# Reading an Interface Edit by Edit: A Minibinder for a Thioesterase Family Protein

The target is a thioesterase family protein from *Streptococcus*, and the binder is a minibinder of 63 residues.

Target sequence: MKEFKTKELKIFENYETLLVEYGHVIVSTNVVESSLNYHQTAHGGYLFALSDQIAGAVSVSTGFDTVTQQSSINYLKSGKLGDVLTIEGTCIHDGKKTKVNEVVIKNQKNKILTRAVFTMYVTGKRESE

Starting design: SEDEELARLVVEFDRAAEAGDVEEMKRLVREYKEVAAKDPDPEAFKLPIEHLERVVERVAAAQ

Computed backbone of the complex, before any changes:
């Protein structure tokens, strides 16, 4: 498919890692213009992609590589340009073959934008992080 | 409003970061902290402020 062109999706711009512990990760970013939908609020896909990346990071924080097997997300409040988001992931089930990670996104006023749950399938063990 | 002021500061902060203007970024973070301190729940801003401060550090290190 030579003529099909697409832009690579840039999800994490200006992100910072605020906390990494066993089964617990907090990352921050701010909502930029490229992450908005036509209603001028953060695109649902953008918020999901942030959540999926952090769900993976939570698994890594327990020493394992995983892939997302299943997920569910609820969109509870809109994100707006200039919001500073915190994305907090917590391992709520630390199984040998599966992990279940919860990810909550909040704005600068500590209001929840999304709450998601990810079932992760373990694909390997990490040795050096 | 407070919400409009906070959003404006972050939008200007992003513009300053793209320009590599570390001193302007620092000024905007100070202003953001001042607005946050007047909020009924100033503790909510702890992590958002840390985020902005780390972005300043990253841009400054890239200079």
């Amino acid at each position: 498919m030579k003529e099909f062109k697409t832009k690579e999706l840039k999800i994490f711009e200006n992100y910072e890692t605020l906390l990494v512990e066993y089964g617990h990760v907090i990352v921050s970013t701010n909502v930029v213009e490229s992450s908005l939908n036509y209603h001028q609020t953060a695109h649902g896909g953008y918020l999901f992609a942030l959540s999926d990346q952090i769900a993976g990071a939570v698994s890594v924080s327990t020493g394992f590589d995983t892939v997302t097997q299943q997920s569910s997300i609820n969109y509870l409040k809109s994100g707006k340009l200039g919001d500073v988001l915190t994305i907090e992931g917590t391992c709520i089930h630390d199984g040998k073959k599966t992990k279940v990670n919860e990810v909550v996104i909040k704005n600068q006023k500590n209001k929840i934008l999304t709450r998601a749950v990810f079932t992760m399938y373990v694909t390997g063990k990490r040795e050096s992080e | 409003s407070e919400d409009e002021e906070l959003a404006r500061l972050v939008v200007e902060f992003d513009r300053a970061a793209e320009a590599g203007d570390v001193e302007e970024m620092k000024r905007l973070v100070r202003e953001y902290k001042e607005v946050a301190a007047k909020d009924p729940d100033p503790e909510a801003f702890k992590l958002p402020i840390e985020h902005l401060e780390r972005v300043v550090e990253r841009v400054a290190a890239a200079q």

The structures here are computed, not measured, and so is every effect on binding, each inferred from how a structure prediction model scored the interface.

## 1. H51Y

The first edit was made to the starting design. His51, in the binder's third helix, was modelled with hydrogen bonds to the backbone of the target's Asn14 and to Ser28 and Asn30, and it lay against Ser28, Thr29 and Val84. The edit replaced it with tyrosine, a larger aromatic residue that can still hydrogen-bond.

By the model's reckoning, the H51Y variant was a far weaker binder than the starting design, which remained the best design so far. The model settled on no placement it trusted, so there were no new contacts to read. One possible reason is that the larger ring did not fit among the residues around it.

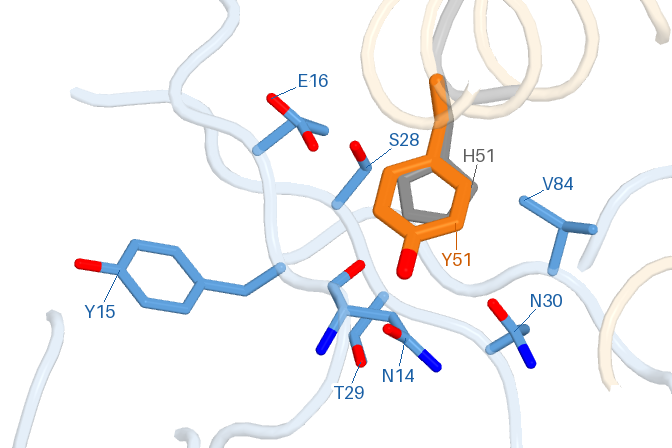
Close-up of H51Y laid onto the earlier design's pose, with the old side chain in gray, the new one in orange and target residues, including Asn14, Ser28, Asn30 and Val84, in blue. Each close-up shows one of several predicted models, with close polar atoms joined by dashes; the discussion ignores those that don't recur across predictions.

## 2. L47Y

Leu47, also in helix 3, packed against the target's Leu18 and Thr86. The edit put tyrosine there, exchanging a compact, greasy side chain for a bulkier ring with a polar hydroxyl.

In simulations of the complex with the target, the L47Y variant was predicted to bind much less favorably than the best design so far, which stayed unchanged. The binder was placed differently on the target, and Tyr47 now rested on the target's Tyr22. The ring was probably too large for the space leucine had filled.

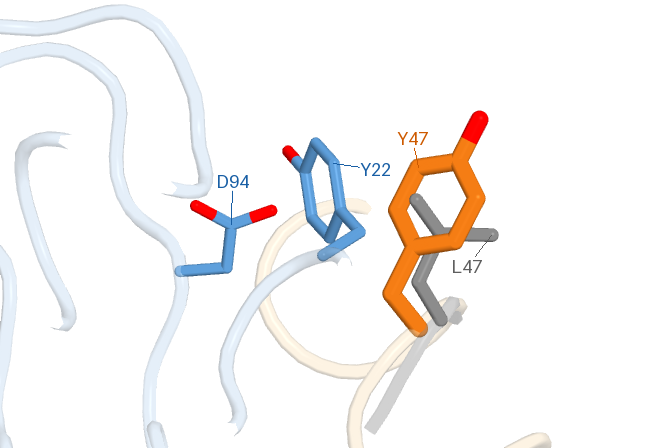
Close-up of L47Y, with the old binder laid onto the new pose and target residues Tyr22 and Asp94 drawn.

## 3. A7L and P48Y

This design combined two edits. Ala7, in helix 1, only grazed the target's Leu81 and Gly82, and A7L gave it a larger hydrophobic side chain. Pro48, in helix 3, packed on Val84 and Gln108, and P48Y exchanged its compact ring for a large aromatic one.

For A7L with P48Y, the predicted change in affinity was a large loss, and the starting design was kept. No reliable arrangement of the complex emerged. Both edits added bulk, which may have been hard to accommodate, but the pair does not show which one did the harm.

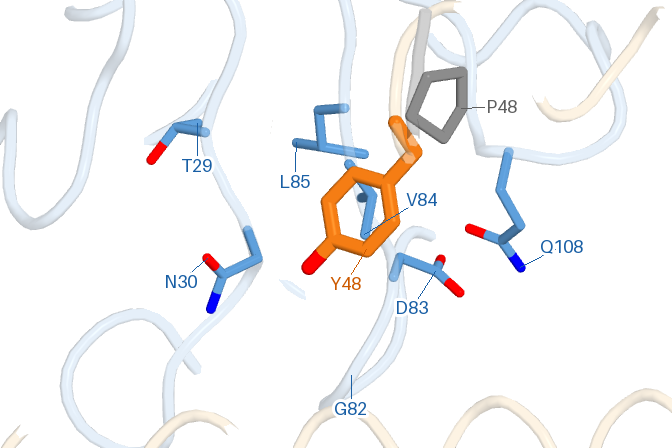
Close-up of P48Y laid onto the earlier design's pose, with target residues including Gly82, Val84 and Gln108 drawn.

## 4. L52V and R58Q

Two helix 3 residues changed together. Leu52 made only slight contact with the target's Val84, and L52V trimmed it. Arg58 formed a salt bridge with Glu16 and a hydrogen bond to the backbone of Tyr15; R58Q kept a polar side chain there but removed the positive charge.

With L52V and R58Q swapped in, the binder ended up a much weaker one by prediction, and the best design so far did not change. The model gave no dependable pose. Losing the charge that faced Glu16 is a plausible cause, though the effect of L52V cannot be separated from it.

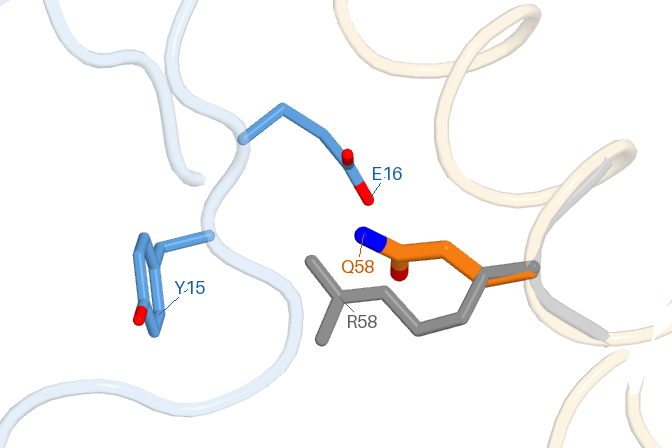
Close-up of R58Q laid onto the earlier design's pose, with target residues Tyr15 and Glu16 drawn.

## 5. L47I

This design returned to Leu47 and its packing against the target's Leu18 and Thr86. Isoleucine has the same number of atoms as leucine and is similarly hydrophobic, but it branches closer to the backbone.

As long as L47I was included, the binder was expected to underperform the best design so far by a wide margin, so the edit was not carried forward. Again the model could not place the complex with confidence. Since size and greasiness hardly changed, the shape of the side chain may be what mattered.

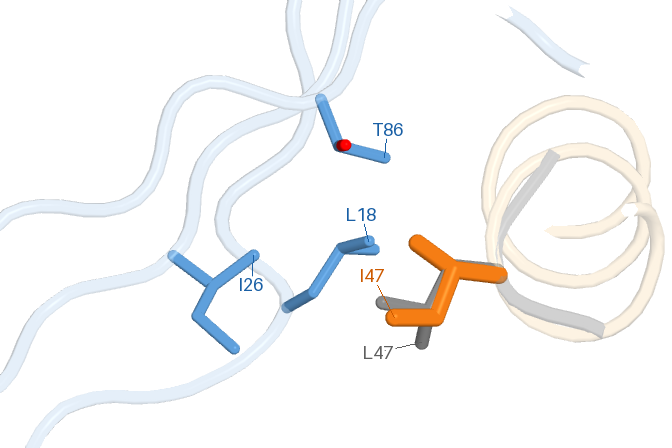
Close-up of L47I laid onto the earlier design's pose, with target residues Leu18, Ile26 and Thr86 drawn.

## 6. Y32P

Tyr32 sits in helix 2, where it just brushed the target's Val84 and Gln108. The edit replaced it with proline.

Incorporating Y32P was predicted to reduce affinity greatly, and the starting design was retained. No trustworthy pose was found. So slight a contact seems too small to account for the drop. Proline fits poorly inside most helices, so the edit may have disturbed the binder's own fold.

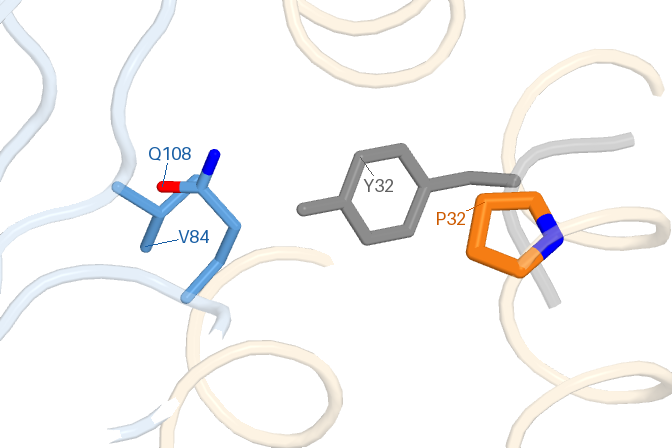
Close-up of Y32P, with target residues Val84 and Gln108 drawn.

## 7. D3P

Asp3, near the start of helix 1, formed a salt bridge with the target's Lys109. The edit replaced this acidic residue with proline, which carries no charge.

By the model's reckoning, the D3P variant was a weaker binder than the best design so far, which was retained. Pro3 held no lasting contact with the target. The likely reason is the loss of a negative charge opposite a lysine.

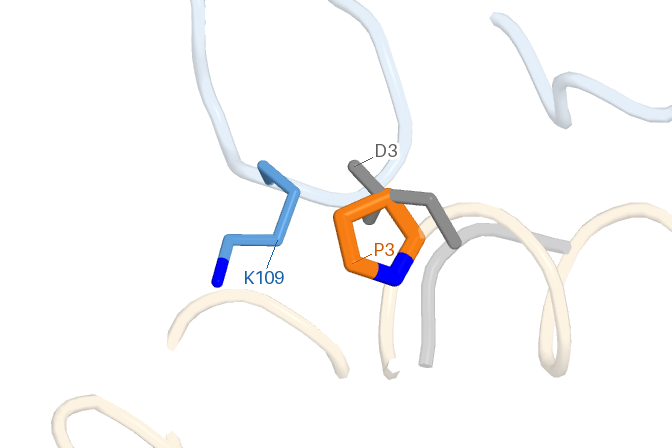
Close-up of D3P, with target residue Lys109 drawn.

## 8. L6I and L52Y

Leu6, in helix 1, lightly touched the target's Lys109, and L6I changed its branching. Leu52, in helix 3, was in marginal contact with Val84, and L52Y replaced it with a larger aromatic residue.

In simulations of the complex, the variant with L6I and L52Y was predicted to bind far less favorably than the best design so far, which was left as it was. The modelled placement was too uncertain to interpret. The added bulk at position 52 may have been a problem, but the two edits were not tested apart.

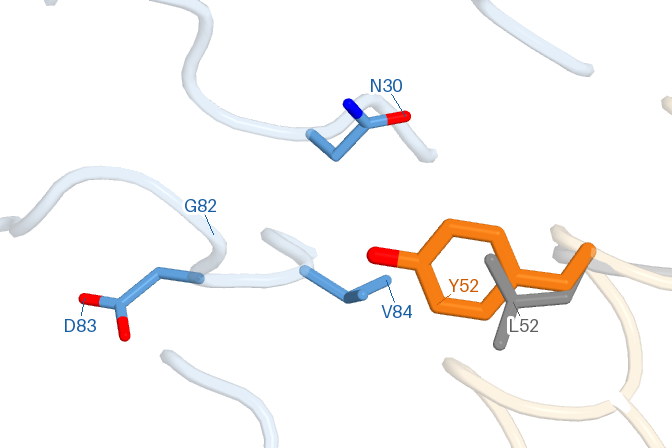
Close-up of L52Y laid onto the earlier design's pose, with target residues Asn30, Gly82, Asp83 and Val84 drawn.

## 9. L47W

The edit placed tryptophan, the largest of the natural side chains, at position 47, where leucine packed on the target's Leu18 and Thr86.

For L47W, the model predicted a loss of affinity, and the starting design was kept. The binder shifted to a different pose, with Trp47 against the target's Tyr22, Gly23 and Cys91. As with tyrosine, the side chain was probably too big for leucine's place.

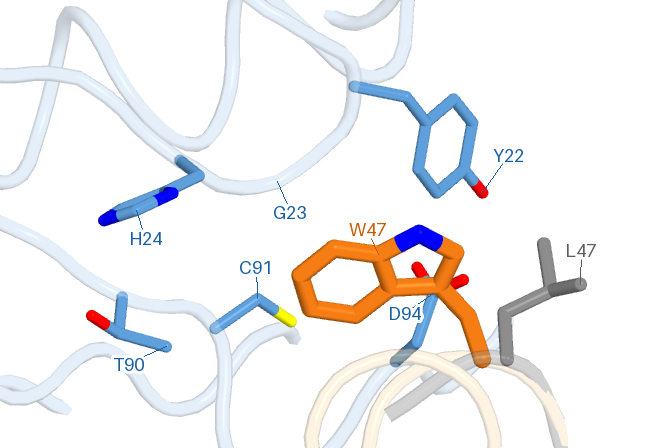
Close-up of L47W, with the old binder laid onto the new pose and target residues including Tyr22, Gly23 and Cys91 drawn.

## 10. E50L

Glu50, in helix 3, lay against the target's Leu18. The edit exchanged its charged side chain for leucine, which is hydrophobic.

With E50L swapped in, the binder ended up a stronger one by prediction, and this variant became the best design so far. Leu50 still packed on Leu18, while the binder's Arg54 no longer did. A greasy side chain probably suits a leucine neighbor better than a charged one.

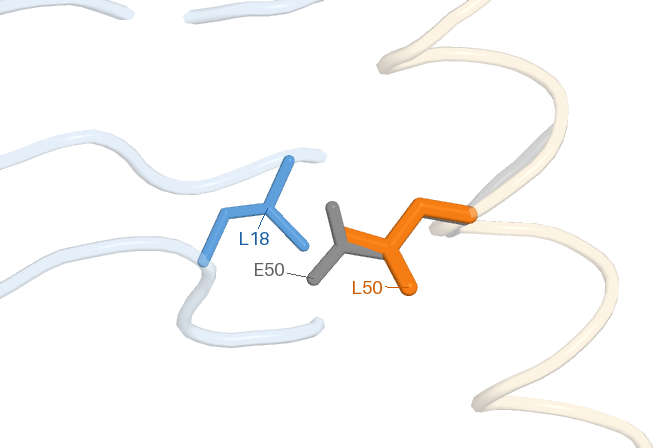
Close-up of E50L, with target residue Leu18 drawn.

## 11. A44L

Working now from the E50L design, this edit enlarged Ala44, at the beginning of helix 3, to leucine. The alanine packed on the target's Lys109.

As long as A44L was included, the binder was predicted to underperform the best design so far, so E50L alone was carried on. Leu44 touched both Lys109 and Asn110, and the binder's Ala7 gained packing on Gly82. The contacts increased, so they do not explain the decline.

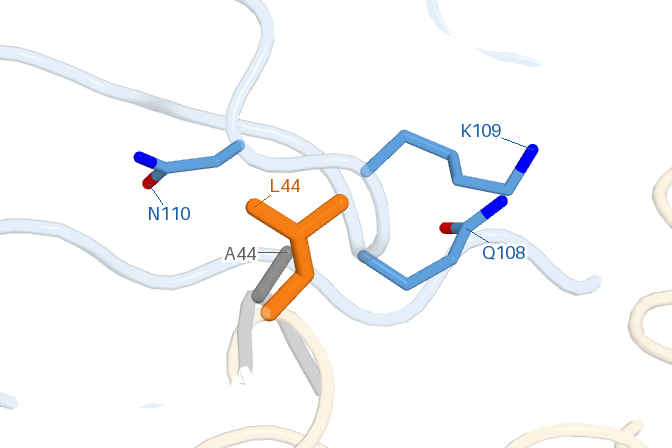
Close-up of A44L, with target residues Gln108, Lys109 and Asn110 drawn.

## 12. L6W and L52E

Leu6 brushed the target's Gln108 and Lys109, and L6W gave it a much larger aromatic side chain. Leu52 was at the margin of contact with Val84, and L52E gave it a negative charge.

Incorporating L6W and L52E was predicted to reduce affinity greatly, and the E50L design stayed in place. No pose could be relied on. A charge near a valine is unfavorable in general, but the bulk of Trp6 could equally have been responsible.

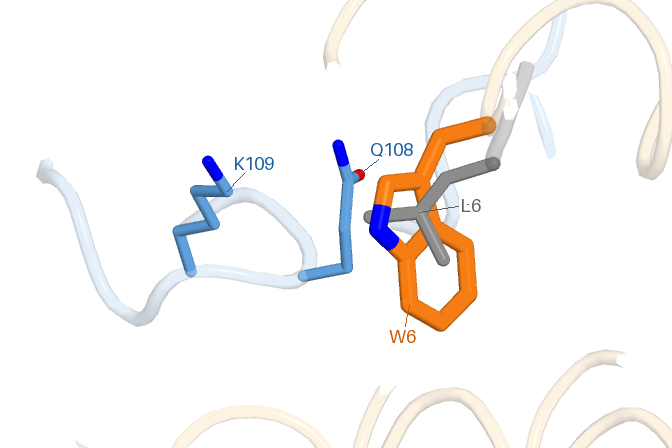
Close-up of L6W laid onto the earlier design's pose, with target residues Gln108 and Lys109 drawn.

## 13. R54L

Arg54, in helix 3, packed on the target's Glu16 and hydrogen-bonded to the backbone of Thr17. The edit replaced it with leucine, which has neither charge nor hydrogen-bonding groups in its side chain.

By the model's reckoning, the R54L variant was a far weaker binder than the best design so far, which did not change. The complex could not be modelled with confidence. Leucine can replace neither the hydrogen bond nor the positive charge beside Glu16, which probably accounts for the result.

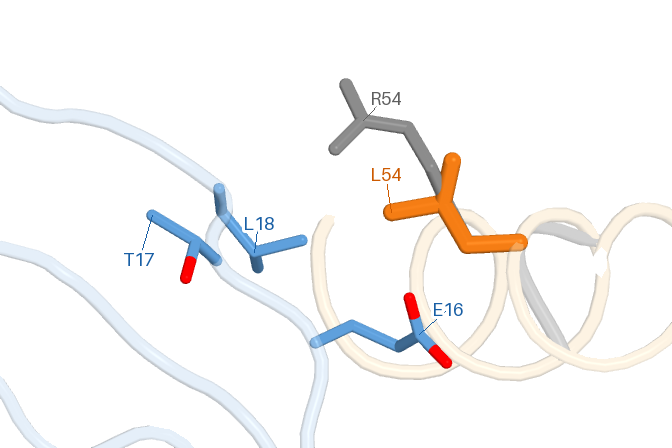
Close-up of R54L laid onto the earlier design's pose, with target residues Glu16, Thr17 and Leu18 drawn.

## 14. A7R and H51Y

Two edits were added to the E50L design. Ala7 skimmed the target's Leu81 and Gly82, and A7R gave it a long, positively charged side chain. His51 hydrogen-bonded to Ser28 and Asn30 and packed on Ser28, Thr29 and Val84, and H51Y replaced it with tyrosine.

In simulations of the complex with the target, this variant was predicted to bind more favorably than the best design so far, and it took that design's place. Tyr51 packed on Tyr15, Glu16, Ser28, Thr29, Asn30 and Val84, and hydrogen-bonded to both the side chain and the backbone of Asn30. Arg7 packed on Lys80, Gly82 and Asp83, despite the like charge of Lys80, while Leu47 lost its contact with Thr86. Broader contact from two larger side chains may explain the predicted gain. Their shares are unknown, though H51Y alone had fared badly in the starting design.

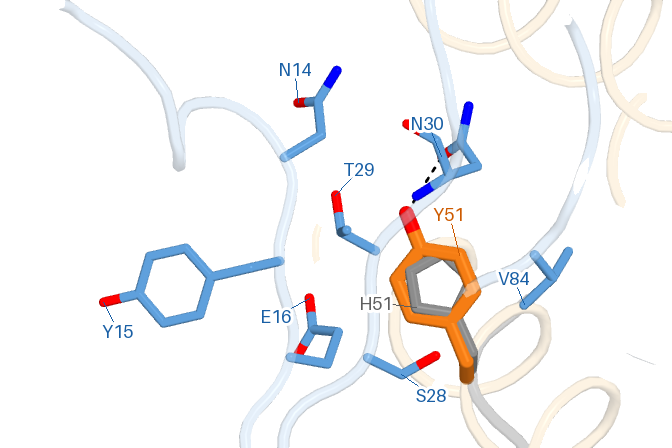
Close-up of H51Y, with target residues including Tyr15, Glu16, Ser28, Asn30 and Val84 drawn.

## 15. R54V

The best design so far now carried E50L, A7R and H51Y. Its Arg54 still packed on the target's Glu16 and hydrogen-bonded to the backbone of Thr17. The edit replaced it with valine, which is short and hydrophobic.

For R54V, the predicted change in affinity was a large loss, and the edit was dropped. The model offered no firm placement. Like leucine, valine lacks the charge and the hydrogen-bonding groups of arginine, which probably explains the result.

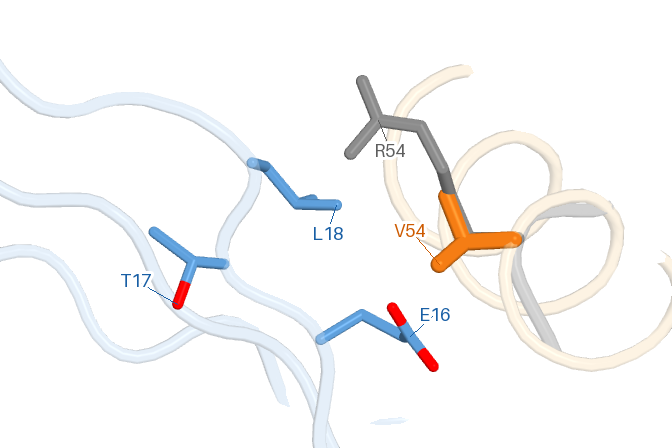
Close-up of R54V laid onto the earlier design's pose, with target residues Glu16, Thr17 and Leu18 drawn.

## 16. Y32S and R54K

Tyr32, in helix 2, had faint contact with the target's Val84 and Gln108, and Y32S cut it down to a small polar residue. Arg54 packed on Glu16 and hydrogen-bonded to the backbone of Thr17, and R54K kept its positive charge on a different side chain.

With Y32S and R54K swapped in, the binder ended up a weaker one by prediction, and the best design so far was kept. Ser32 had no steady contact. Lys54 packed on Glu16 and Leu18, but the hydrogen bond to Thr17 was gone. In helix 1, Glu2 and Asp3 lost their salt bridges with Lys109 and Asp14 its hydrogen bond to Asn30, while Asp3 and Leu6 gained contacts with Gln108. Those losses fit the decline, but neither edit can be singled out.

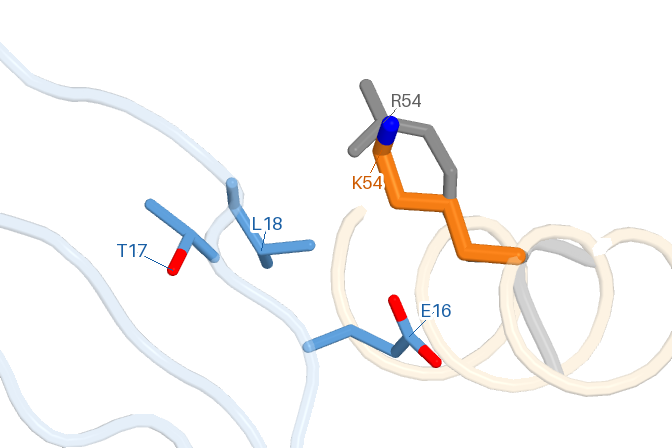
Close-up of R54K, with target residues Glu16, Thr17 and Leu18 drawn.

## 17. A44S

Ala44 packed on the target's Lys109. Serine is nearly as small but adds a hydroxyl group.

As long as A44S was included, the binder was expected to track the best design so far closely, and the existing design was kept. Ser44 still packed on Lys109 and added a hydrogen bond to the backbone of Gln108, while the binder's Asp39 gained packing on Lys109. The small size of serine probably let it fit, though the extra hydrogen bond brought no clear predicted benefit.

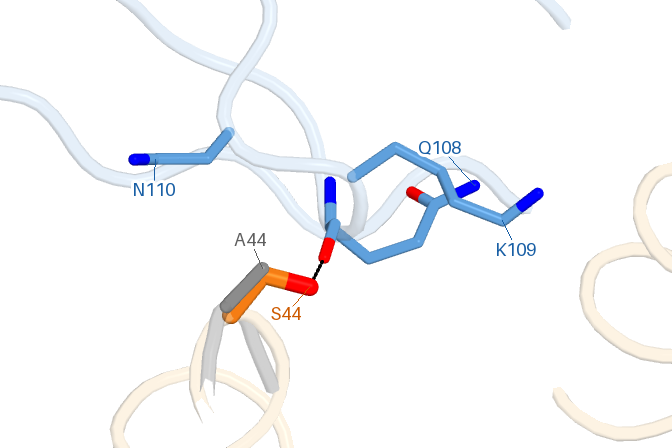
Close-up of A44S, with target residues Gln108, Lys109 and Asn110 drawn.

## 18. R7A and F45I

Arg7 packed on the target's Lys80, Gly82 and Asp83, and R7A returned it to alanine. Phe45, in helix 3, packed on Gln108 and Lys109, and F45I replaced its aromatic ring with a smaller, branched side chain.

Incorporating R7A and F45I was predicted to reduce affinity greatly, so neither was carried forward. Ala7 touched only Gly82, Ile45 touched only Gln108, and Asp3 lost its salt bridge with Lys109. Reduced contact at both sites is a reasonable explanation, but the blame cannot be divided.

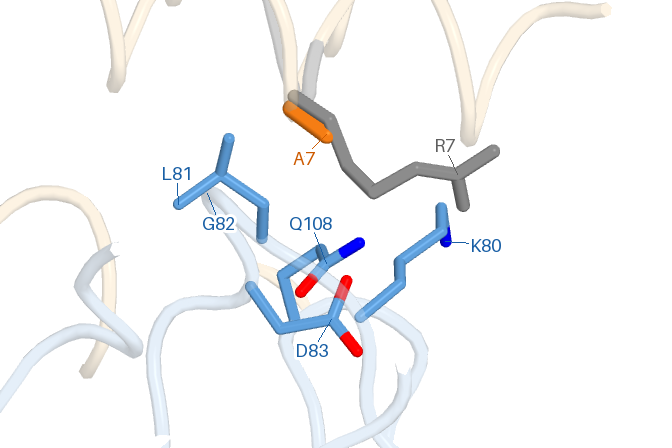
Close-up of R7A, with target residues Lys80, Leu81, Gly82, Asp83 and Gln108 drawn.

## 19. P48W and R58N

Pro48 packed on the target's Val84 and Gln108, and P48W put a large aromatic side chain in its place. Arg58 formed a salt bridge with Glu16, and R58N replaced it with a shorter, uncharged residue.

By the model's reckoning, the variant with P48W and R58N was a far weaker binder than the best design so far, which stood. Trp48 reached Val84, Leu85, Thr86, Asn107, Gln108 and Asn110 and hydrogen-bonded to the backbone of Val84. Asn58 kept a hydrogen bond to Glu16, Arg54 gained packing on Leu18, and Ala44 lost Lys109. The lost salt bridge may have contributed, but the wider contact of Trp48 does not explain so large a drop.

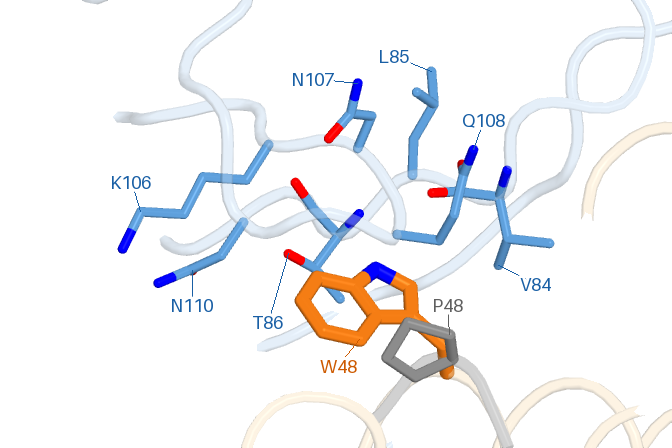
Close-up of P48W, with target residues including Val84, Thr86, Asn107, Gln108 and Asn110 drawn.

## The best design overall

The best design overall carried A7R, E50L and H51Y. It was predicted to bind far more strongly than the starting design, through an interface modelled with confidence.

Final design: SEDEELRRLVVEFDRAAEAGDVEEMKRLVREYKEVAAKDPDPEAFKLPILYLERVVERVAAAQ

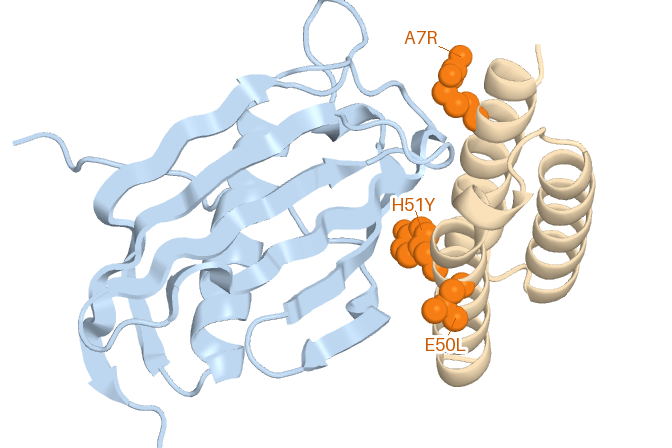
The whole final complex, with the target in pale blue, the binder in pale orange and the side chains that differ from the start shown as orange spheres.

## What this target wants from a binder

The predictions favor acidic residues facing the target's Lys109. Glu2, Asp3 and Asp39 all did this in the final model, but only Asp3 was tested alone, and replacing it with proline cost predicted affinity.

In helix 3, they favor leucine at positions 47 and 50, near the target's Leu18. Position 47 was exacting: isoleucine, tyrosine and tryptophan were each predicted to be worse. At position 50, leucine was preferred to glutamate.

Arginine is favored at position 54, beside Glu16 and the backbone of Thr17. Leucine and valine were each predicted to do far worse there, and lysine to do worse alongside Y32S. Arginine at position 58 also faces Glu16. Both uncharged replacements came with large predicted losses, but always beside another edit.

Tyrosine at position 51 looks favorable in company with Arg7 and Leu50, reaching Asn30 and its neighbors. It did poorly by itself in the starting design, so its predicted value appears to depend on context. The case for Arg7 is equally tied to its partners.

Position 44 should stay small, since alanine and serine were predicted to be equivalent and leucine worse. Pro48 and Phe45 are best kept, although their replacements were tested only in pairs. The same caution applies to Leu6 and Leu52, where every combination tried was predicted to do far worse.

Finally, the predictions advise against proline at position 32, within helix 2, and against counting contacts as proof of progress. A44L and the pair containing P48W both touched more of the target at the edited site, yet both were predicted to bind less well.